# Minibinder design against a Mor transcription activator family protein

The target was a Mor transcription activator family protein from Sphingobacteriaceae.

Target sequence: MPVSKIKSNIEIINELKSTGALKSLVQCGLFPAKVVYHREIYFYVDAKVEAGEKKSHAVREAAIQFNIDERNIYRILKSFSSKFLYIYE

Starting binder sequence: MSEFSPAQREIIRLANQIADEVRRNPGASPAEIRRSVRGLIRRMLEVAEEAGLDDLLRLLFNA

Backbone model:
């Protein structure tokens, strides 16, 4: 039986962006502004990996593009890519 | 294929409701908004805690 998969944290963030909620909640101070910035970093790396680039190379490129060290990028990727299994509860 | 879980859908719905309240009160301070939506925030925290979505809460509120 294949493992049931639910959407990740980044997909929730993307949904809130599409409805305009992310913008509103950041603007009023309820969400930290850095969530928007970190989402951009995640998408940048994810797009390159999905296109076939090695993750370590994509992270190195992102470090240059966003002027942030690679360790912070890995931390961002981990927090945004959380995976929830059907039976986890 | 992946789907939002019921807990994730509820969090999204509640976040959209908070955003609606923010838009209805464009001059309100963060403190005023937080007071007006505190029940919605409390419900989001309850849903996330019950569903084990602590990482999401950290991303959204003060991670």
């Amino acid at each position: 039986m294949p493992v049931s998969k639910i959407k990740s944290n980044i997909e929730i963030i993307n949904e809130l962006k599409s409805t305009g909620a992310l913008k509103s909640l950041v603007q009023c101070g309820l969400f930290p502004a850095k969530v928007v910035y970190h989402r951009e970093i995640y998408f940048y790396v994810d797009a390159k990996v999905e296109a076939g680039e090695k993750k370590s190379h994509a992270v190195r490129e992102a470090a240059i593009q966003f002027n942030i060290d690679e360790r912070n990028i890995y931390r961002i990727l981990k927090s945004f890519s959380s995976k929830f299994l059907y039976i986890y509860e | 294929m992946s789907e939002f879980s019921p807990a994730q859908r509820e969090i999204i719905r509640l976040a959209n409701q908070i955003a609606d309240e923010v838009r209805r009160n464009p001059g309100a301070s963060p403190a005023e908004i937080r007071r007006s939506v505190r029940g919605l925030i409390r419900r989001m925290l309850e849903v996330a805690e019950e569903a084990g979505l602590d990482d999401l809460l950290r991303l959204l509120f003060n991670a």

All structures and binding outcomes described here came from computation, and none was measured.

1. Versus the starting design, Arg34Thr with Leu59Phe was predicted to bind far worse. Binder Arg34 had rested against target Leu30, and binder Leu59 against target Asn9, Ser79 and Phe80. The variant could not be placed reliably on the target. Threonine may have been too short or phenylalanine too bulky, but their effects could not be separated.

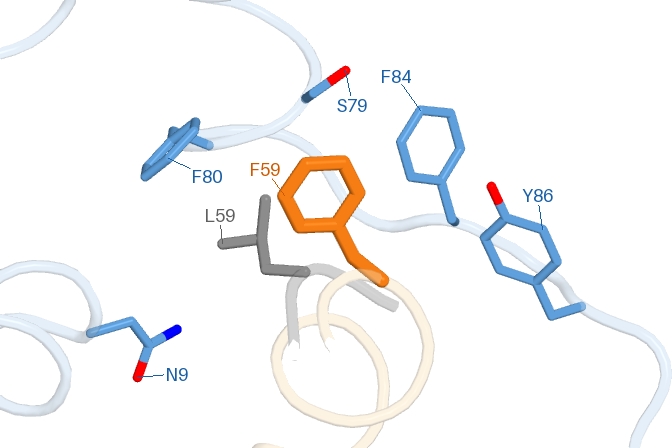
Leu59Phe, with the old side chain in gray, the new one in orange, and target residues including Asn9, Ser79 and Phe80 in blue. In every panel, a dashed line is a polar contact in that particular model; the text counts only contacts that most of the models share.

2. With Ala15Met and Leu60Lys, the binder was modelled to grip the target far worse. Binder Ala15 had touched target Leu16, and binder Leu60 had lain against target Ile13 and Phe31. No dependable bound structure emerged. A charge on that nonpolar patch was a plausible cause, as was crowding by methionine.

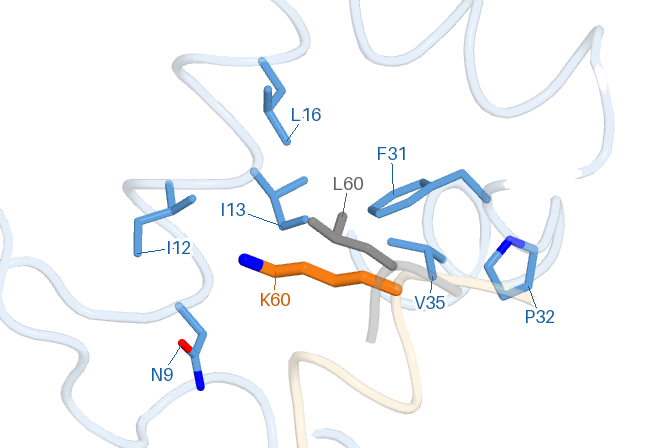
Leu60Lys, with target residues including Ile13, Leu16 and Phe31.

3. The Gln8Tyr and Leu53Ile variant was expected to bind far less avidly than the running best, still the starting design. Binder Gln8 had hydrogen-bonded to the backbone of target Lys7 and touched target Ile12, while binder Leu53 had met target Phe84. The new complex was too uncertain to show which mutation did the damage.

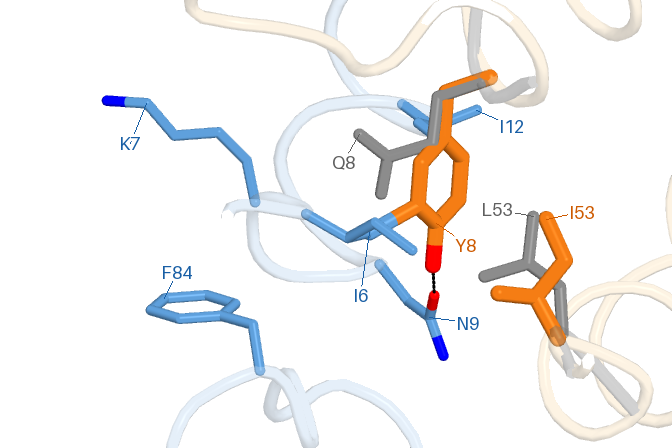
Gln8Tyr and Leu53Ile, with target residues including Lys7, Ile12 and Phe84.

4. With Asp55Ser in place, predicted binding rose, and the mutation was carried forward. In the binder's third helix, Asp55 had hydrogen-bonded to target Ser82, whereas serine bonded to target Asn9. The new partner may have helped, or a small neutral side chain may simply have been easier to accommodate than a carboxylate, which is costly to draw out of water.

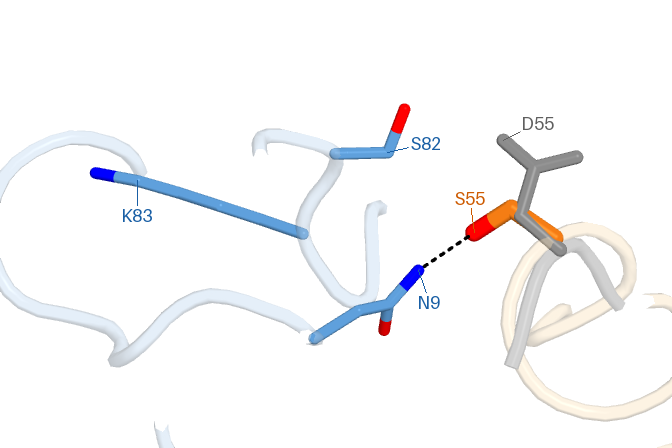
Asp55Ser, with target Asn9, Ser82 and Lys83.

5. Versus the running best, Ala19Tyr was predicted to bind about equally well and was not kept. In the binder's first helix, alanine had touched target Ala21, and tyrosine reached target Gly20 and Ser24 as well. Binder Arg23 lost its hydrogen bond to target Ser24, perhaps offsetting the added contact.

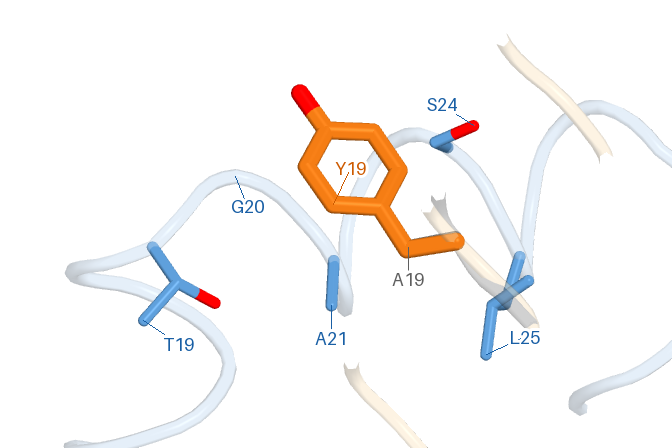
Ala19Tyr, with target residues including Gly20, Ala21 and Ser24.

6. With Gln8Tyr alone, the binder was modelled to grip the target far worse. Tyrosine lay against target Lys7, Ile12 and Phe84 but lacked glutamine's hydrogen bond to the Lys7 backbone. Among other changes, binder Glu3 lost its backbone bonds to target Lys5 and Lys7. This suggested that glutamine helped hold the binder's opening loop alongside the target's.

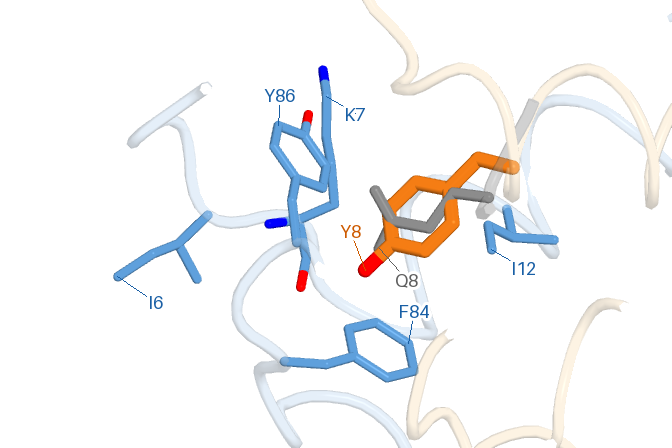
Gln8Tyr, with target residues including Lys7, Ile12 and Phe84.

7. The Leu60His variant was expected to bind far less avidly than the running best. Leucine in the binder's third helix had rested on target Phe31, whereas histidine sat against target Pro32, Val35 and Phe80. The hydrogen bonds from binder Arg23 and Ser55 to the target also disappeared. A polar ring probably suited this nonpolar patch poorly.

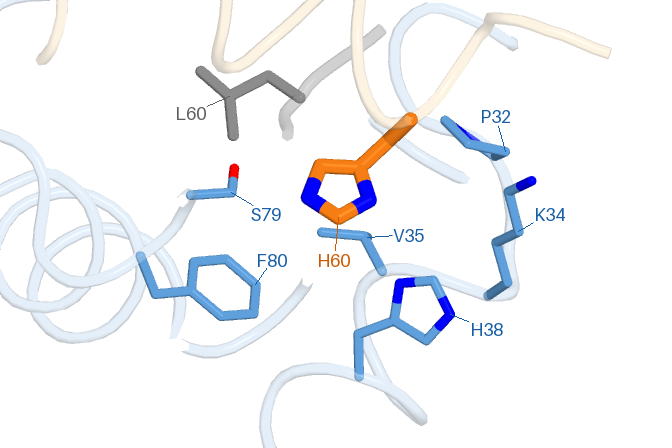
Leu60His, with the old binder laid onto the new pose and target residues including Pro32, Val35 and Phe80.

8. With Arg23Glu in place, computed binding rose, and the mutation joined Ser55 in the running best. Both side chains hydrogen-bonded to target Ser24 from the binder's first helix. Elsewhere, binder Ser2 gained a hydrogen bond to target Lys7, and binder Ala63 lost its backbone bond to target Lys34. These contacts did not clearly explain the benefit of reversing the charge.

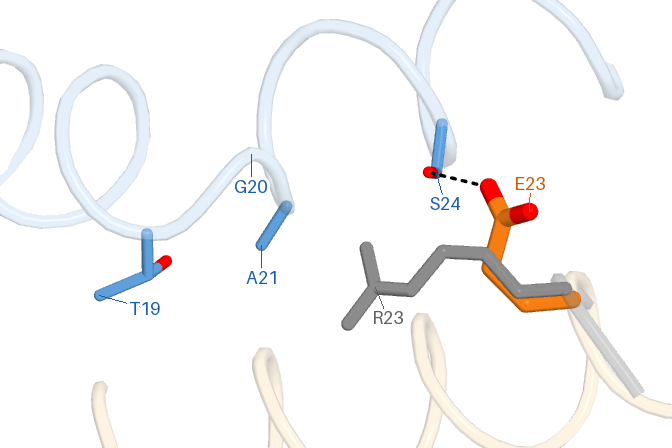
Arg23Glu, with target Thr19, Gly20, Ala21 and Ser24.

9. Versus the running best, Leu59Pro was predicted to bind far worse. Leucine had nestled against target Asn9, Ser79 and Phe80, but proline made no lasting contact. The binder shifted, and its Ser2 and Ser55 lost their hydrogen bonds to the target. Proline lacks a backbone amide hydrogen and probably distorted the third helix.

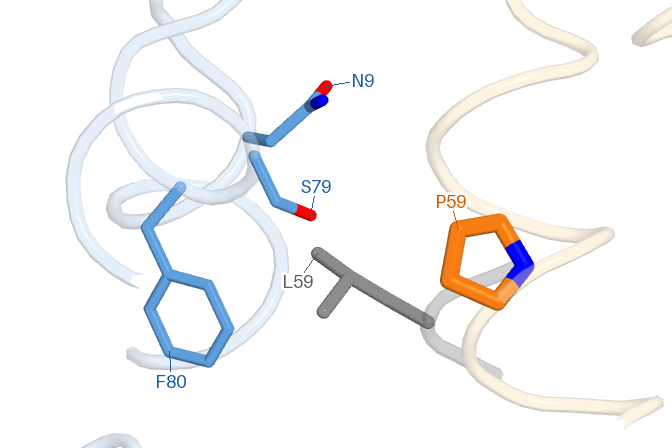
Leu59Pro, with target Asn9, Ser79 and Phe80.

10. With Ile33Tyr and Leu59Ile, the binder was modelled to grip the target better, and both were carried forward. In the binder's second helix, Tyr33 kept the contact with target Cys28 and added target Leu30. Binder Ile59 retained target Asn9, Ser79 and Phe80 and also reached Val35. Broader nonpolar contact was a plausible reason, though neither mutation could be credited alone.

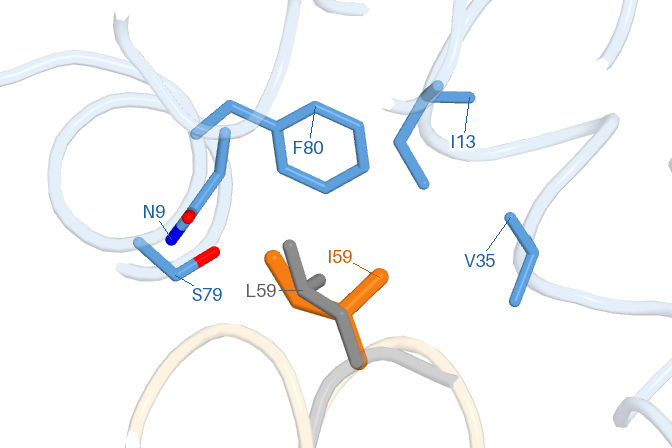
Leu59Ile, with target residues including Asn9, Val35, Ser79 and Phe80.

11. The Phe61Tyr variant was expected to bind less avidly than the running best. Near the binder's C-terminus, phenylalanine had leaned on target Phe31, whereas tyrosine only grazed target Leu30 and Pro32. The added hydroxyl may have been hard to bury there, drawing the ring away from its partner.

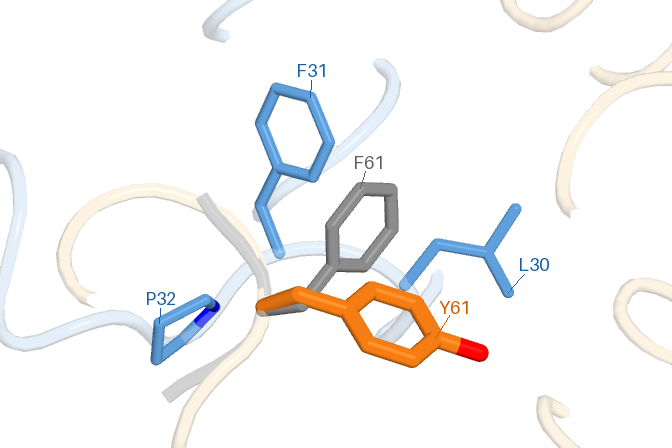
Phe61Tyr, with target Leu30, Phe31 and Pro32.

12. With Glu3Asp and Ile18Lys in place, predicted binding fell sharply. Binder Asp3 preserved the backbone hydrogen bonds to target Lys5 and Lys7. Binder Ile18 had touched target Leu25; lysine met both target Leu25 and Leu30, while binder Arg34 lost contact with the latter. A charge among leucines seemed the likelier cause, although it was not tested alone.

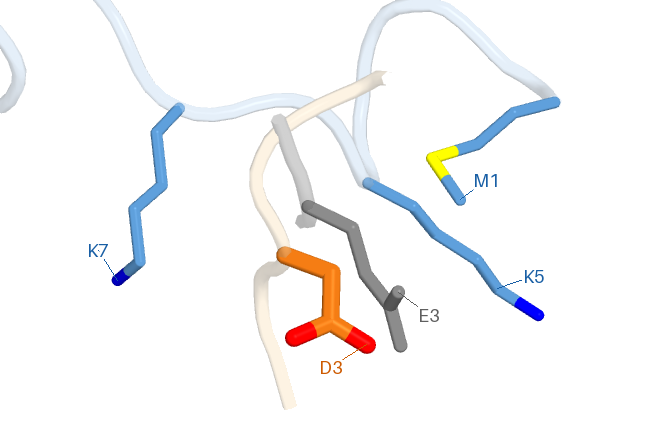
Glu3Asp, with target Met1, Lys5 and Lys7.

13. Versus the running best, Tyr33Leu was predicted to bind about equally well, so tyrosine stayed. Leucine held on to target Cys28 but gave up target Leu30, while binder Ile12 gained contact with target Leu16. The aromatic ring thus appeared dispensable, hinting that Ile59 had mattered in step 10 without proving it.

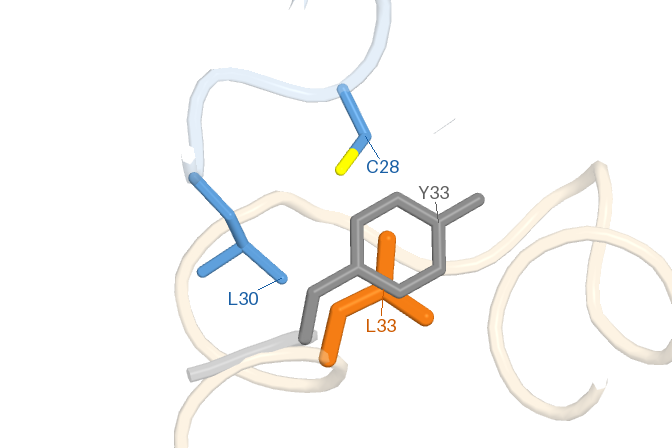
Tyr33Leu, with target Cys28 and Leu30.

14. With Met1Glu, the binder was modelled to grip the target about the same, and methionine was retained. It had rested on target Pro2, whereas glutamate only brushed target Ser4 and Lys5. The side chain at the binder's very tip apparently contributed little.

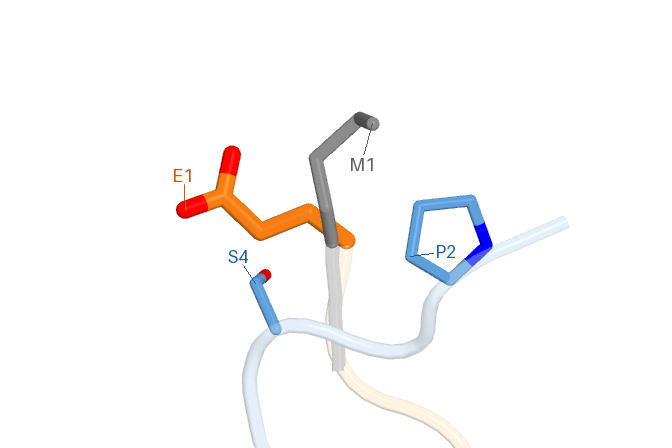
Met1Glu, with target Pro2 and Ser4.

15. The Phe4Leu variant was expected to bind less avidly than the running best. Phenylalanine had covered target Lys7, Glu11 and Ile12, and leucine no longer reached Lys7. Binder Glu3 lost its backbone bonds to the target, and binder Ser2 came away from target Lys5. The broad ring probably helped seat the binder's opening loop.

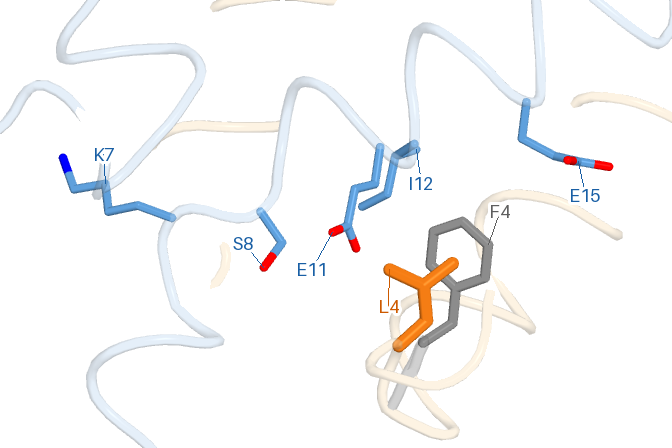
Phe4Leu, with target residues including Lys7, Glu11 and Ile12.

16. With Glu3Asp and Ser55Thr in place, computed binding stayed about level, and neither was kept. Binder Asp3 again preserved the backbone bonds to target Lys5 and Lys7. Binder Thr55 touched target Ser79 instead of hydrogen-bonding to target Asn9. Unless the mutations offset each other, that bond was replaceable, and the gain in step 4 may have owed more to removing aspartate.

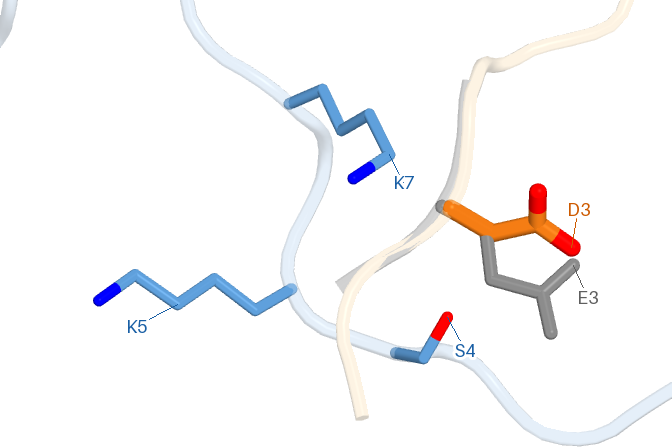
Glu3Asp, with target Ser4, Lys5 and Lys7.

17. Versus the running best, Leu60Pro was predicted to bind far worse. Leucine had fitted against target Ile13 and Phe31, but the binder moved and proline only skimmed target Tyr88. Helix distortion probably compounded the loss of a nonpolar anchor, in keeping with the poor results for the histidine and lysine variants.

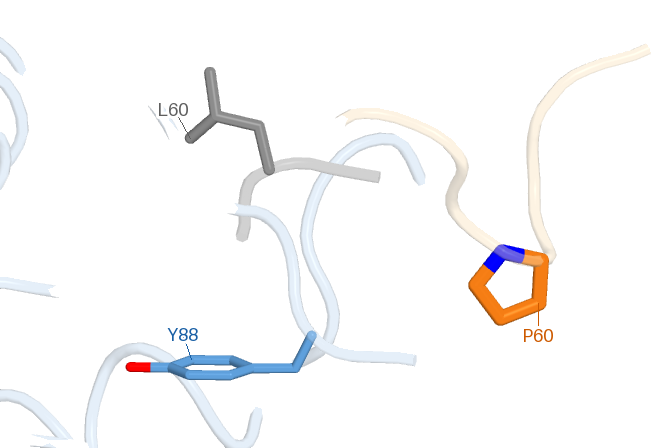
Leu60Pro, with the old binder laid onto the new pose and target Tyr88.

18. With Leu56Gly, the binder was modelled to grip the target far worse. Leucine in the third helix had pressed against target Asn9 and Ile12. Glycine instead formed a backbone hydrogen bond with target Leu85, and contacts rearranged along the binder's first helix. Removing the side chain probably left a gap and loosened the third helix, which the new bond could not make up for.

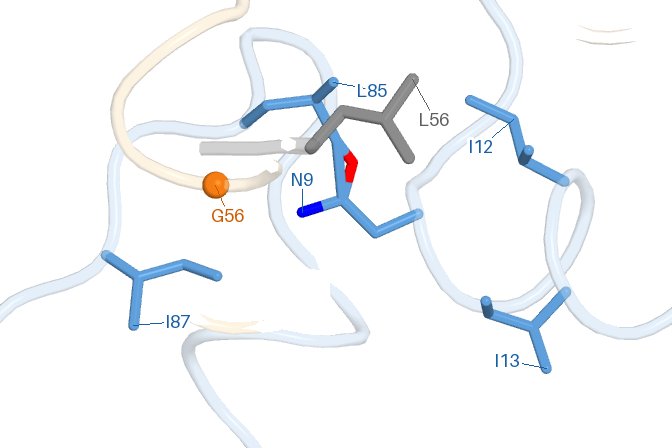
Leu56Gly, with target residues including Asn9, Ile12 and Leu85.

The best design overall came from step 10 and carried Arg23Glu, Ile33Tyr, Asp55Ser and Leu59Ile. It was predicted to bind far better than the starting design, with a confidently modelled interface.

Final binder sequence: MSEFSPAQREIIRLANQIADEVERNPGASPAEYRRSVRGLIRRMLEVAEEAGLDSLLRILFNA

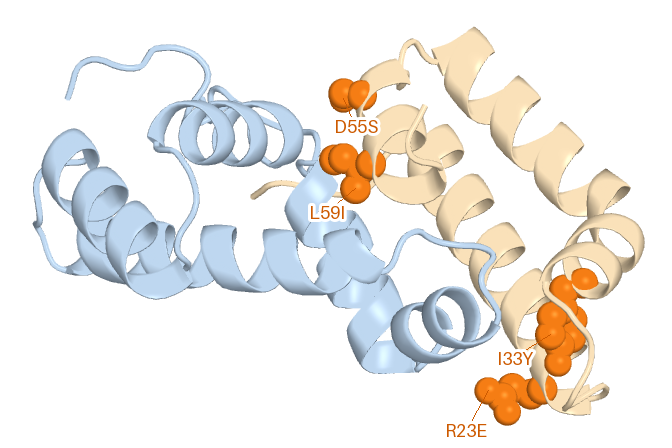
The whole final complex, with the target in pale blue, the binder in pale orange and the side chains that differ from the start as orange spheres.

The predictions favored nonpolar side chains along the binder's third helix: Leu56 against target Asn9 and Ile12, Ile59 against target Val35 and Phe80, Leu60 against target Ile13 and Phe31, and Phe61 against target Phe31. Binder Ile18 probably served a similar role on target Leu25. Near the binder's N-terminus, they favored an aromatic Phe4 and a hydrogen-bonding Gln8, both of which appeared to support backbone pairing with target Lys5 and Lys7.

Among the binder's other polar positions, glutamate was preferred to arginine at 23, and a small neutral hydroxyl side chain to aspartate at 55. Positions 1, 19 and 33, and probably 3, tolerated the alternatives tried. The predictions argued against proline or glycine at the third helix's contact positions, charged or polar groups facing target Phe31 and probably Leu25, and trading binder Gln8's hydrogen bond for a bulky ring.